# Mutating a nanobody against a DUF3846 domain-containing protein

The target is a DUF3846 domain-containing protein from Bacillaceae: MSTISVLMVEPSKRPSIISIENDLSTFENIVNGPLDMQPFFRSPYKIVCNVDNGYELTYGKRKPKESFFIVKHDGDFRSIDRTEAEEVRDHLKEKMKKWK

The starting nanobody, numbered sequentially rather than by an antibody scheme: QVQLVESGGGLVQAGGSLRLSCAASGRTSSTYAMGWFRQAPGKEREIVGAILLAFGLAYYADSVRGRVTISRDYAQNTVYLQMNSLKPEDTAVYYCAALLKRRRRNYRKAESYDYWGQGTQVTVSS

The two are predicted to dock like this:
Amino acid sequence: MSTISVLMVEPSKRPSIISIENDLSTFENIVNGPLDMQPFFRSPYKIVCNVDNGYELTYGKRKPKESFFIVKHDGDFRSIDRTEAEEVRDHLKEKMKKWK
Amino acid sequence: QVQLVESGGGLVQAGGSLRLSCAASGRTSSTYAMGWFRQAPGKEREIVGAILLAFGLAYYADSVRGRVTISRDYAQNTVYLQMNSLKPEDTAVYYCAALLKRRRRNYRKAESYDYWGQGTQVTVSS
């Protein structure tokens, strides 16, 4: 059983780095539904989200209703460490400014 | 069009292990998940587990959790079901199935899957 550090984005909370179990059921419980994954910022960063929120996160102008998280993935899921977290968080803030 | 061929079934003693293979061919690039299902005589087809290909993560039904592992060999376009600590109640025909990205919400339900293999028999003797 392993954990990874991700940049968690919960409704009405500031994004934060947290440790989560690296498994399917944990991911599905966090995003509240079946998983989708899309590019974020640059390789190897990805957004993991609910399939219903995937297009909203890419093209929508509305705040997502469910939690999602940013993680590294290039075959395996990997932690976002403290040295890179600020830059990733800053890029997320730019994306979030487009939401109403 | 995806074609799926299962192999590796057979007779095994209780407590034993068996590895099933599902070779996929055709247009496999649009596949969201590969599922393993089983059907015992007189029972409905039930999910054993599924792997979400882009994620490399697998779901396992409660009845087999801790005893099975799903893995993938991308080079050979093959998905495996490793089964350990087999019990007589695991006796069934085992099917692999492919779920296209257009149905990626319901990988736990057999009705969601677009392509099916013909099945391989697993018999676990006591």

All structures and binding outcomes here are computed predictions, not laboratory measurements.

## Round 1

The CDR2 mutation F55->L decreases predicted affinity. The binder's F55 lies against target L35, D36 and M37, on a strand, and F77, in a loop. Leucine keeps the hydrophobic partners but loses D36, which suggests that this site suits a broad aromatic ring better than a smaller, branched side chain. The starting design remains the current lead.

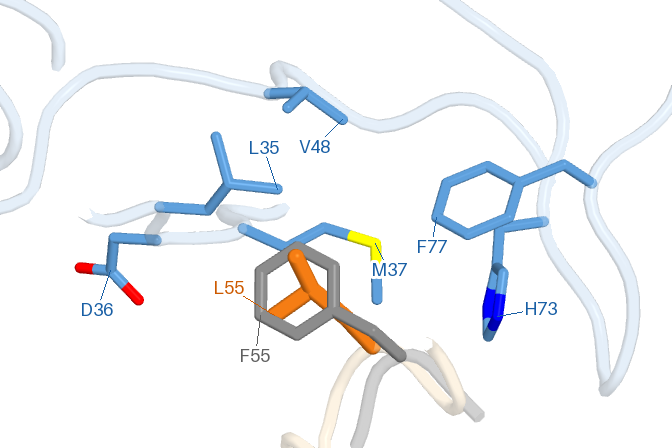
F55->L among target L35, D36, M37 and F77, with the old side chain gray, the new one orange and target residues blue. Only one of the repeated predictions is pictured each time, with dashes for its possible hydrogen bonds; the text goes by what most predictions agree on, which may be fewer bonds.

## Round 2

With A54->D/L57->M, both in CDR2, predicted affinity increases. Where alanine only grazes target M37 and H73, D54 makes a backbone hydrogen bond to H73. M57 keeps leucine's packing on target L24, F27 and F77 and also reaches N22 and D23, as its longer, flexible chain might allow. Either mutation could be responsible, and both pass into the current lead.

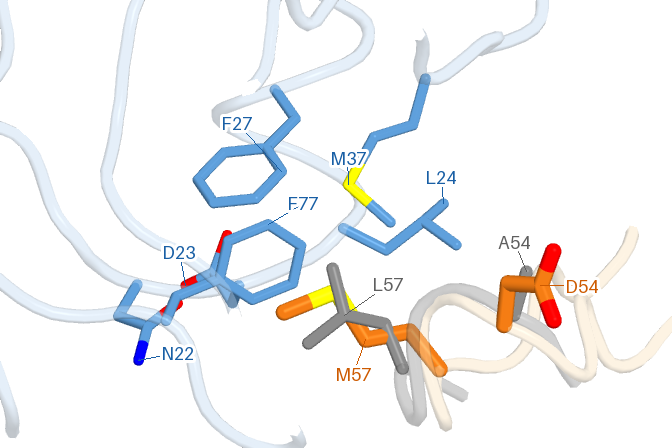
A54->D/L57->M near target N22, D23, L24, F27, M37 and F77.

## Round 3

Predicted affinity decreases with A58->V/R105->Y/Y107->F. In CDR3, Y105 gains packing on target V51 and a hydrogen bond to the L35 backbone. F107, lacking tyrosine's hydroxyl, gives up hydrogen bonds to target E28 and L35, along with packing on P34 and L35. In CDR2, V58 only brushes target L24, as alanine does, while the binder's L52 loses L24 and L35. No single mutation can be blamed, and none is kept.

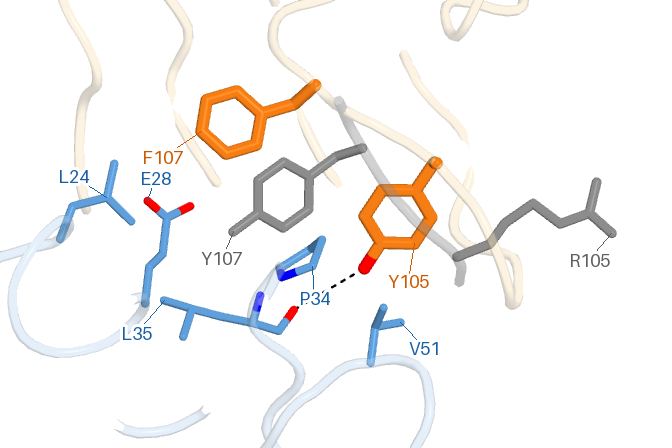
R105->Y and Y107->F with target L24, E28, P34, L35 and V51.

## Round 4

F55->N causes a large decrease in predicted affinity. In the current lead, the phenylalanine touches target F27, L35, D36, M37, V48 and F77, whereas asparagine retains only F77. A small polar amide is probably a poor substitute for a ring on this mostly hydrophobic surface. F55 stays.

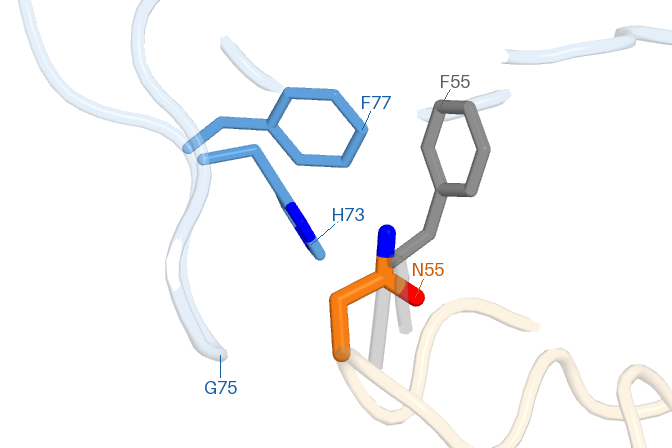
F55->N near target H73, G75 and F77, with the old binder overlaid on the new pose.

## Round 5

Y32->M/A58->S/N106->K decreases predicted affinity and is discarded. Y32, in CDR1, hydrogen-bonds to the backbone of target L35; methionine has no hydroxyl to do so and makes no lasting contact. In CDR3, K106 loses asparagine's packing on target P34, while S58 stays at the fringe of target L24. The lost hydrogen bond is a plausible cause, though it is not tested alone.

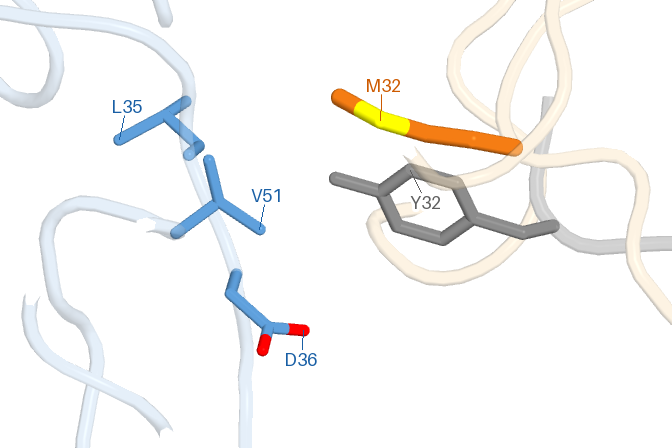
Y32->M beside target L35, D36 and V51.

## Round 6

Predicted affinity is about the same after Y59->R/N106->F. R59, in CDR2, preserves tyrosine's packing on target L24 and adds a salt bridge to E28 on the same helix. F106 loses contact with target P34, and the binder's Y107 lets go of P34 and the L35 backbone. Gains and losses may cancel, and the current lead is unchanged.

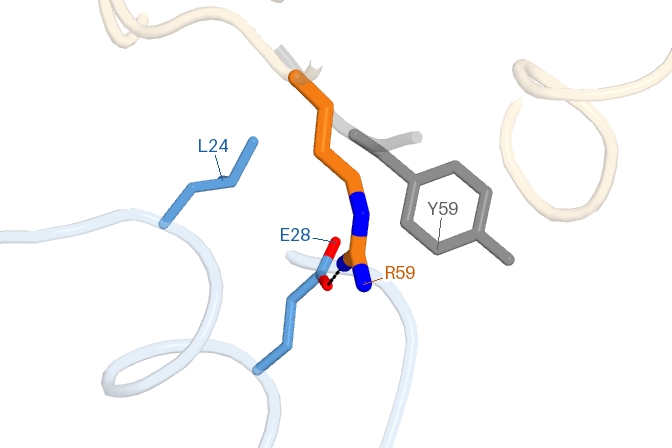
Y59->R next to target L24 and E28.

## Round 7

Y107->D leaves predicted affinity essentially unchanged. The tyrosine's hydrogen bonds to target E28 and L35 disappear, as does its packing on P34 and L35, and the aspartate puts a negative charge near E28. These contacts do not explain the neutral result, but it suggests that Y107 matters less than it appears to, including in round 3. The mutation is not adopted.

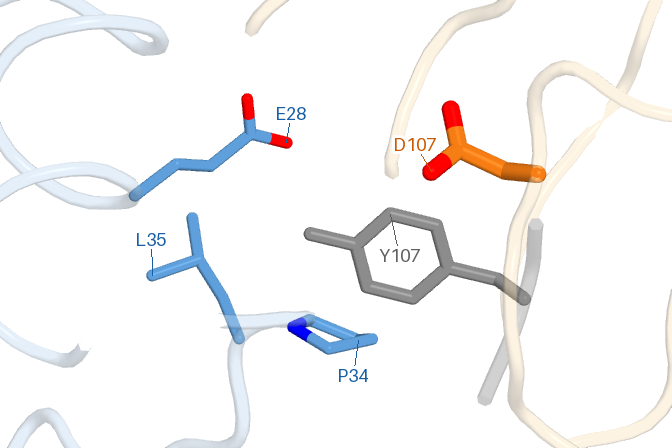
Y107->D with target E28, P34 and L35.

## Round 8

The pair Y32->R/F55->T decreases predicted affinity. R32 maintains the hydrogen bond to the target's L35 backbone and adds a salt bridge to D36. T55, however, touches only target M37 and F77, leaving F27, L35, D36 and V48. Given rounds 1 and 4, removing the ring is the likelier cause. Neither mutation is carried forward.

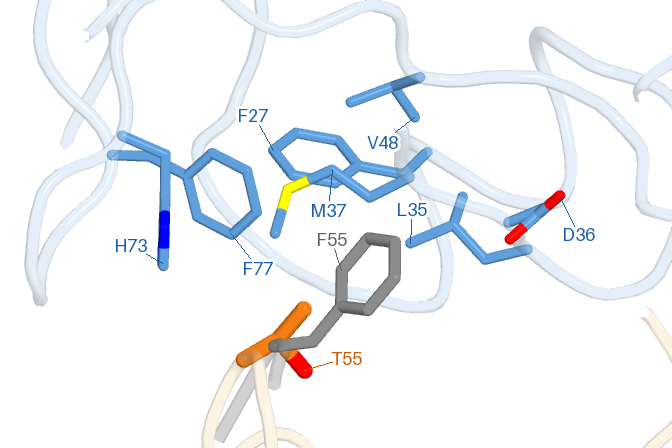
F55->T among target F27, L35, D36, M37, V48 and F77.

## Round 9

A large decrease in predicted affinity follows M57->T/R104->S. The complex cannot be modelled reliably, so the new contacts are unknown. In the current lead, M57 spans target N22, D23, L24, F27 and F77, while R104, in CDR3, has no stable partner. Shortening the side chain at 57 is therefore the stronger suspect, although lost positive charge could also matter. Both mutations are dropped.

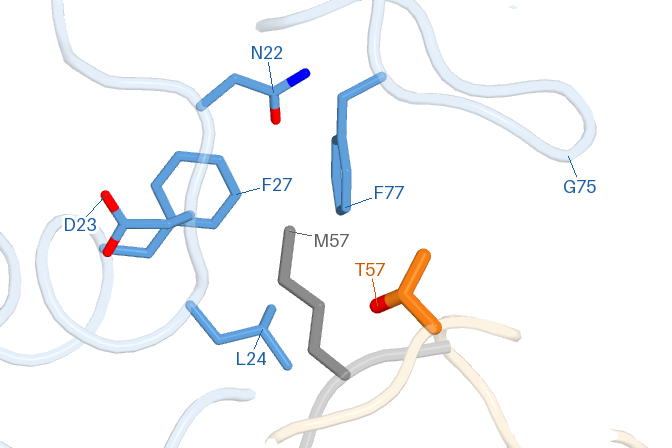
M57->T with target N22, D23, L24, F27 and F77.

## Round 10

A58->L sharply decreases predicted affinity and is rejected. Like alanine, leucine makes only glancing contact with target L24. The losses appear nearby: binder L52 leaves target L35, M57 leaves N22 and Y59 leaves L24. Extra bulk at 58 may disturb how CDR2 sits, an idea consistent with the valine and serine variants, although those include other mutations.

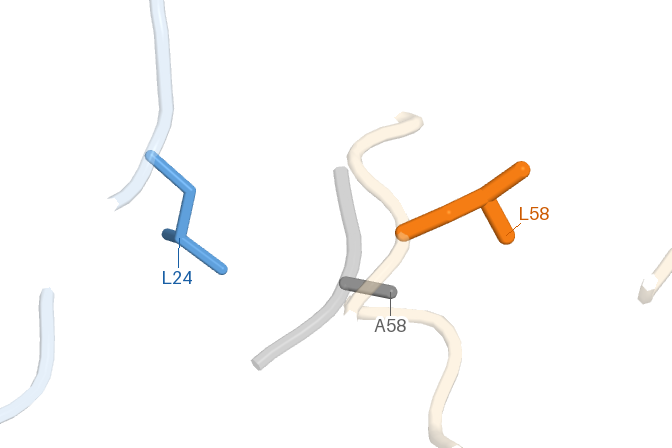
A58->L beside target L24.

## Round 11

Predicted affinity increases with G56->N in CDR2. Glycine has no persistent target contact, whereas asparagine, with its polar amide, hydrogen-bonds to the backbone of G75 in a target loop. Elsewhere, binder F55 gains a backbone hydrogen bond to target H73, R103 a salt bridge to D52, and R105 a hydrogen bond to the L35 backbone. Some packing by binder L52 and M57 is lost, but the polar contacts seem to outweigh it. N56 joins the current lead.

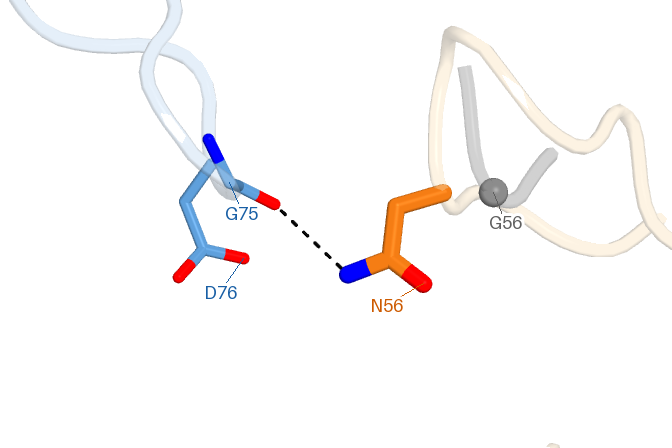
G56->N beside target G75 and D76.

## Round 12

T31->I/M34->I/N106->D produces a large decrease in predicted affinity. Neither the CDR1 positions 31 and 34 nor position 106 holds a steady target contact, before or after. Binder R103 loses its salt bridge to target D52, and R105 its bonds to L35 and D36, although R104 picks up D36 and V51. The effect is presumably indirect, and the current lead stands.

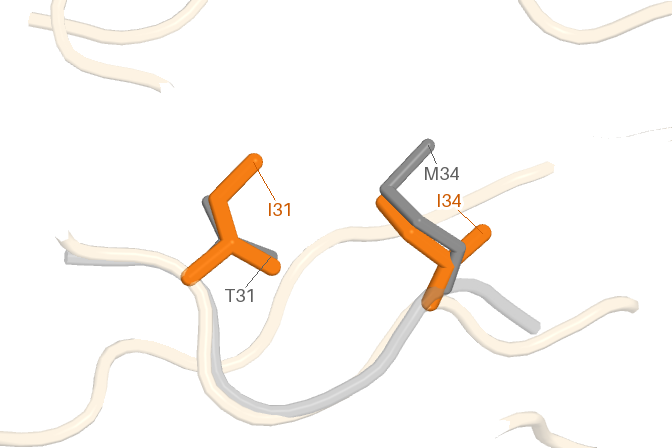
T31->I and M34->I, with no target residue close enough to draw.

## Round 13

For T31->I/M34->I, predicted affinity again decreases greatly, so the drop does not require N106->D. Both isoleucines remain off the target, like the residues they replace. The hydrogen bonds from binder F55 and N56 to target H73 and G75 vanish, as does the bridge from binder R103 to target D52. The pair is set aside.

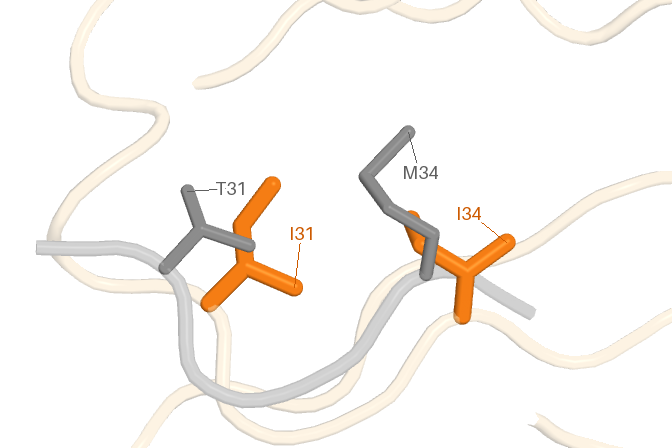
T31->I/M34->I, with no target residue in drawing range.

## Round 14

M34->I alone decreases predicted affinity by a large margin and is not kept. Neither residue engages the target, yet binder F55, R103 and R105 lose polar links to target H73, D52 and L35, respectively. Position 34 usually points into a nanobody's core, so a branched side chain might shift the loops, at least in this sequence background.

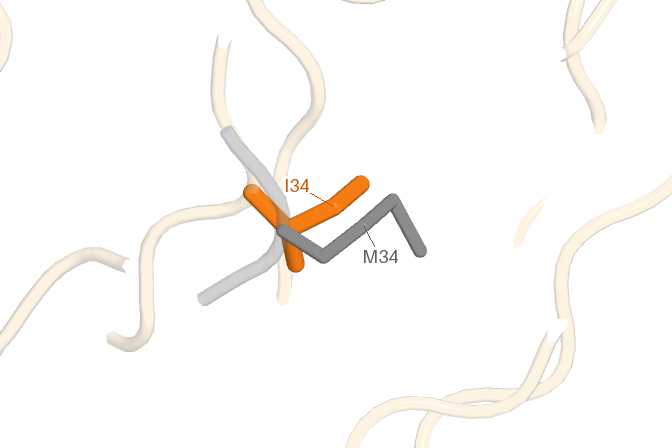
M34->I, with no target residue near enough to show.

## Round 15

Predicted affinity decreases steeply with D54->A/M57->S/R105->S, and no trustworthy bound structure emerges. In the current lead, D54 only skims target M37 and H73, but M57 rests on D23, L24 and F77. R105 packs on target V51, hydrogen-bonds to the L35 backbone and pairs with D36. Short serines are unlikely to replace either long side chain, though their effects cannot be separated. All are discarded.

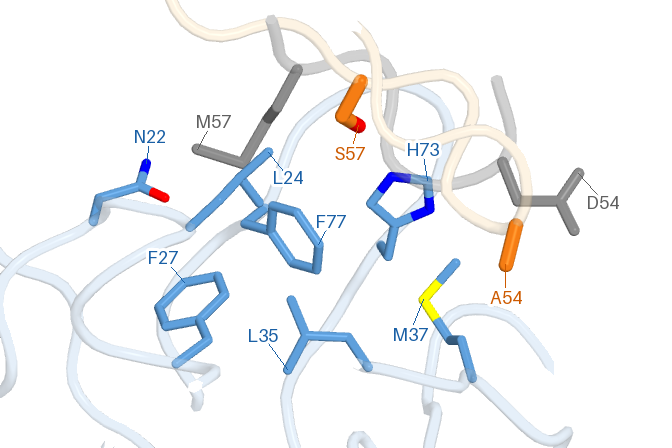
D54->A and M57->S near target L24, F27, M37, H73 and F77.

## Round 16

M34->I/N106->D/A110->E increases predicted affinity and becomes the current lead. None of these positions has a steady target contact in either design. Binder M57 regains target F27, and R105 adds packing on P34, but the contacts do not explain why M34->I is now tolerated. Perhaps the acidic residues reshape the arginine-rich CDR3. A110->E is never tested alone, and round 12 also includes T31->I, so the gain belongs to the combination.

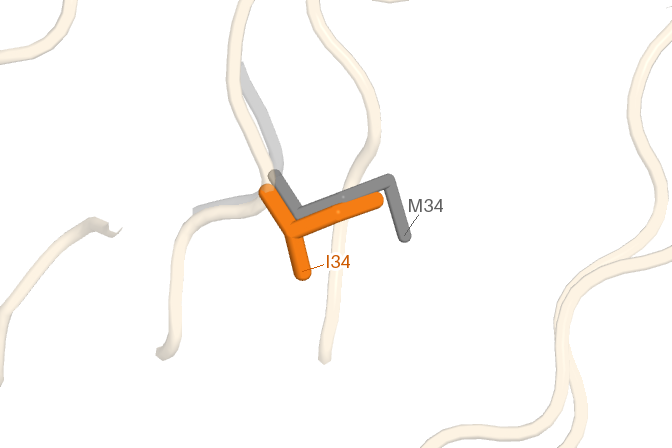
M34->I, with no target residue close enough to appear.

## The resulting design

The best design overall carries M34->I/A54->D/G56->N/L57->M/N106->D/A110->E. Its interface is modelled with confidence, and its predicted affinity is much higher than that of the starting nanobody.

Its sequence is: QVQLVESGGGLVQAGGSLRLSCAASGRTSSTYAIGWFRQAPGKEREIVGAILLDFNMAYYADSVRGRVTISRDYAQNTVYLQMNSLKPEDTAVYYCAALLKRRRRDYRKEESYDYWGQGTQVTVSS

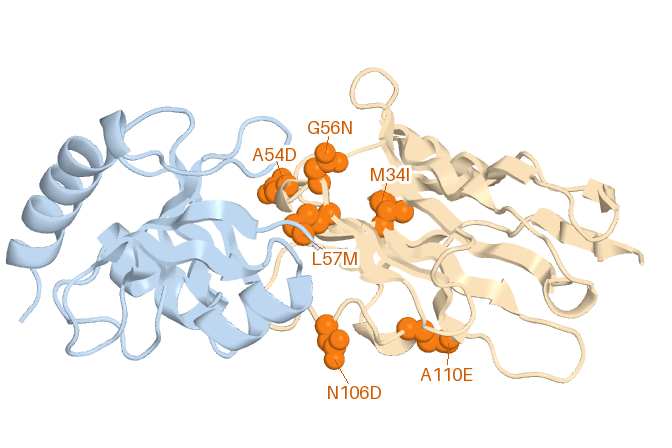
The whole final complex, with the target pale blue, the binder pale orange and side chains that differ from the start as orange spheres.

## What this target wants from a binder

The predictions favor a hydrophobic center supplied by CDR2. Position 55 does best as phenylalanine, covering target F27, L35, M37 and F77. Position 57 suits a long nonpolar side chain such as methionine, against target L24, F27 and F77, with binder L52 also resting on L24. Between 55 and 57, asparagine is preferred to glycine and bonds to the target's G75 backbone.

Around this center, the favored design is polar. Binder Y32 and R105 hydrogen-bond to the target's L35 backbone, and the CDR3 arginines R103, R105 and R108 pair with target D52, D36 and E28, respectively. These contacts are not tested individually, and Y107, despite its bond to target E28, can become aspartate with little predicted change.

The predictions argue against smaller or polar residues at 55, bulk at 58 and, less certainly, short polar residues at 57. They also caution against M34->I on its own: isoleucine there is favored only in the design that also has D106 and E110 and retains T31.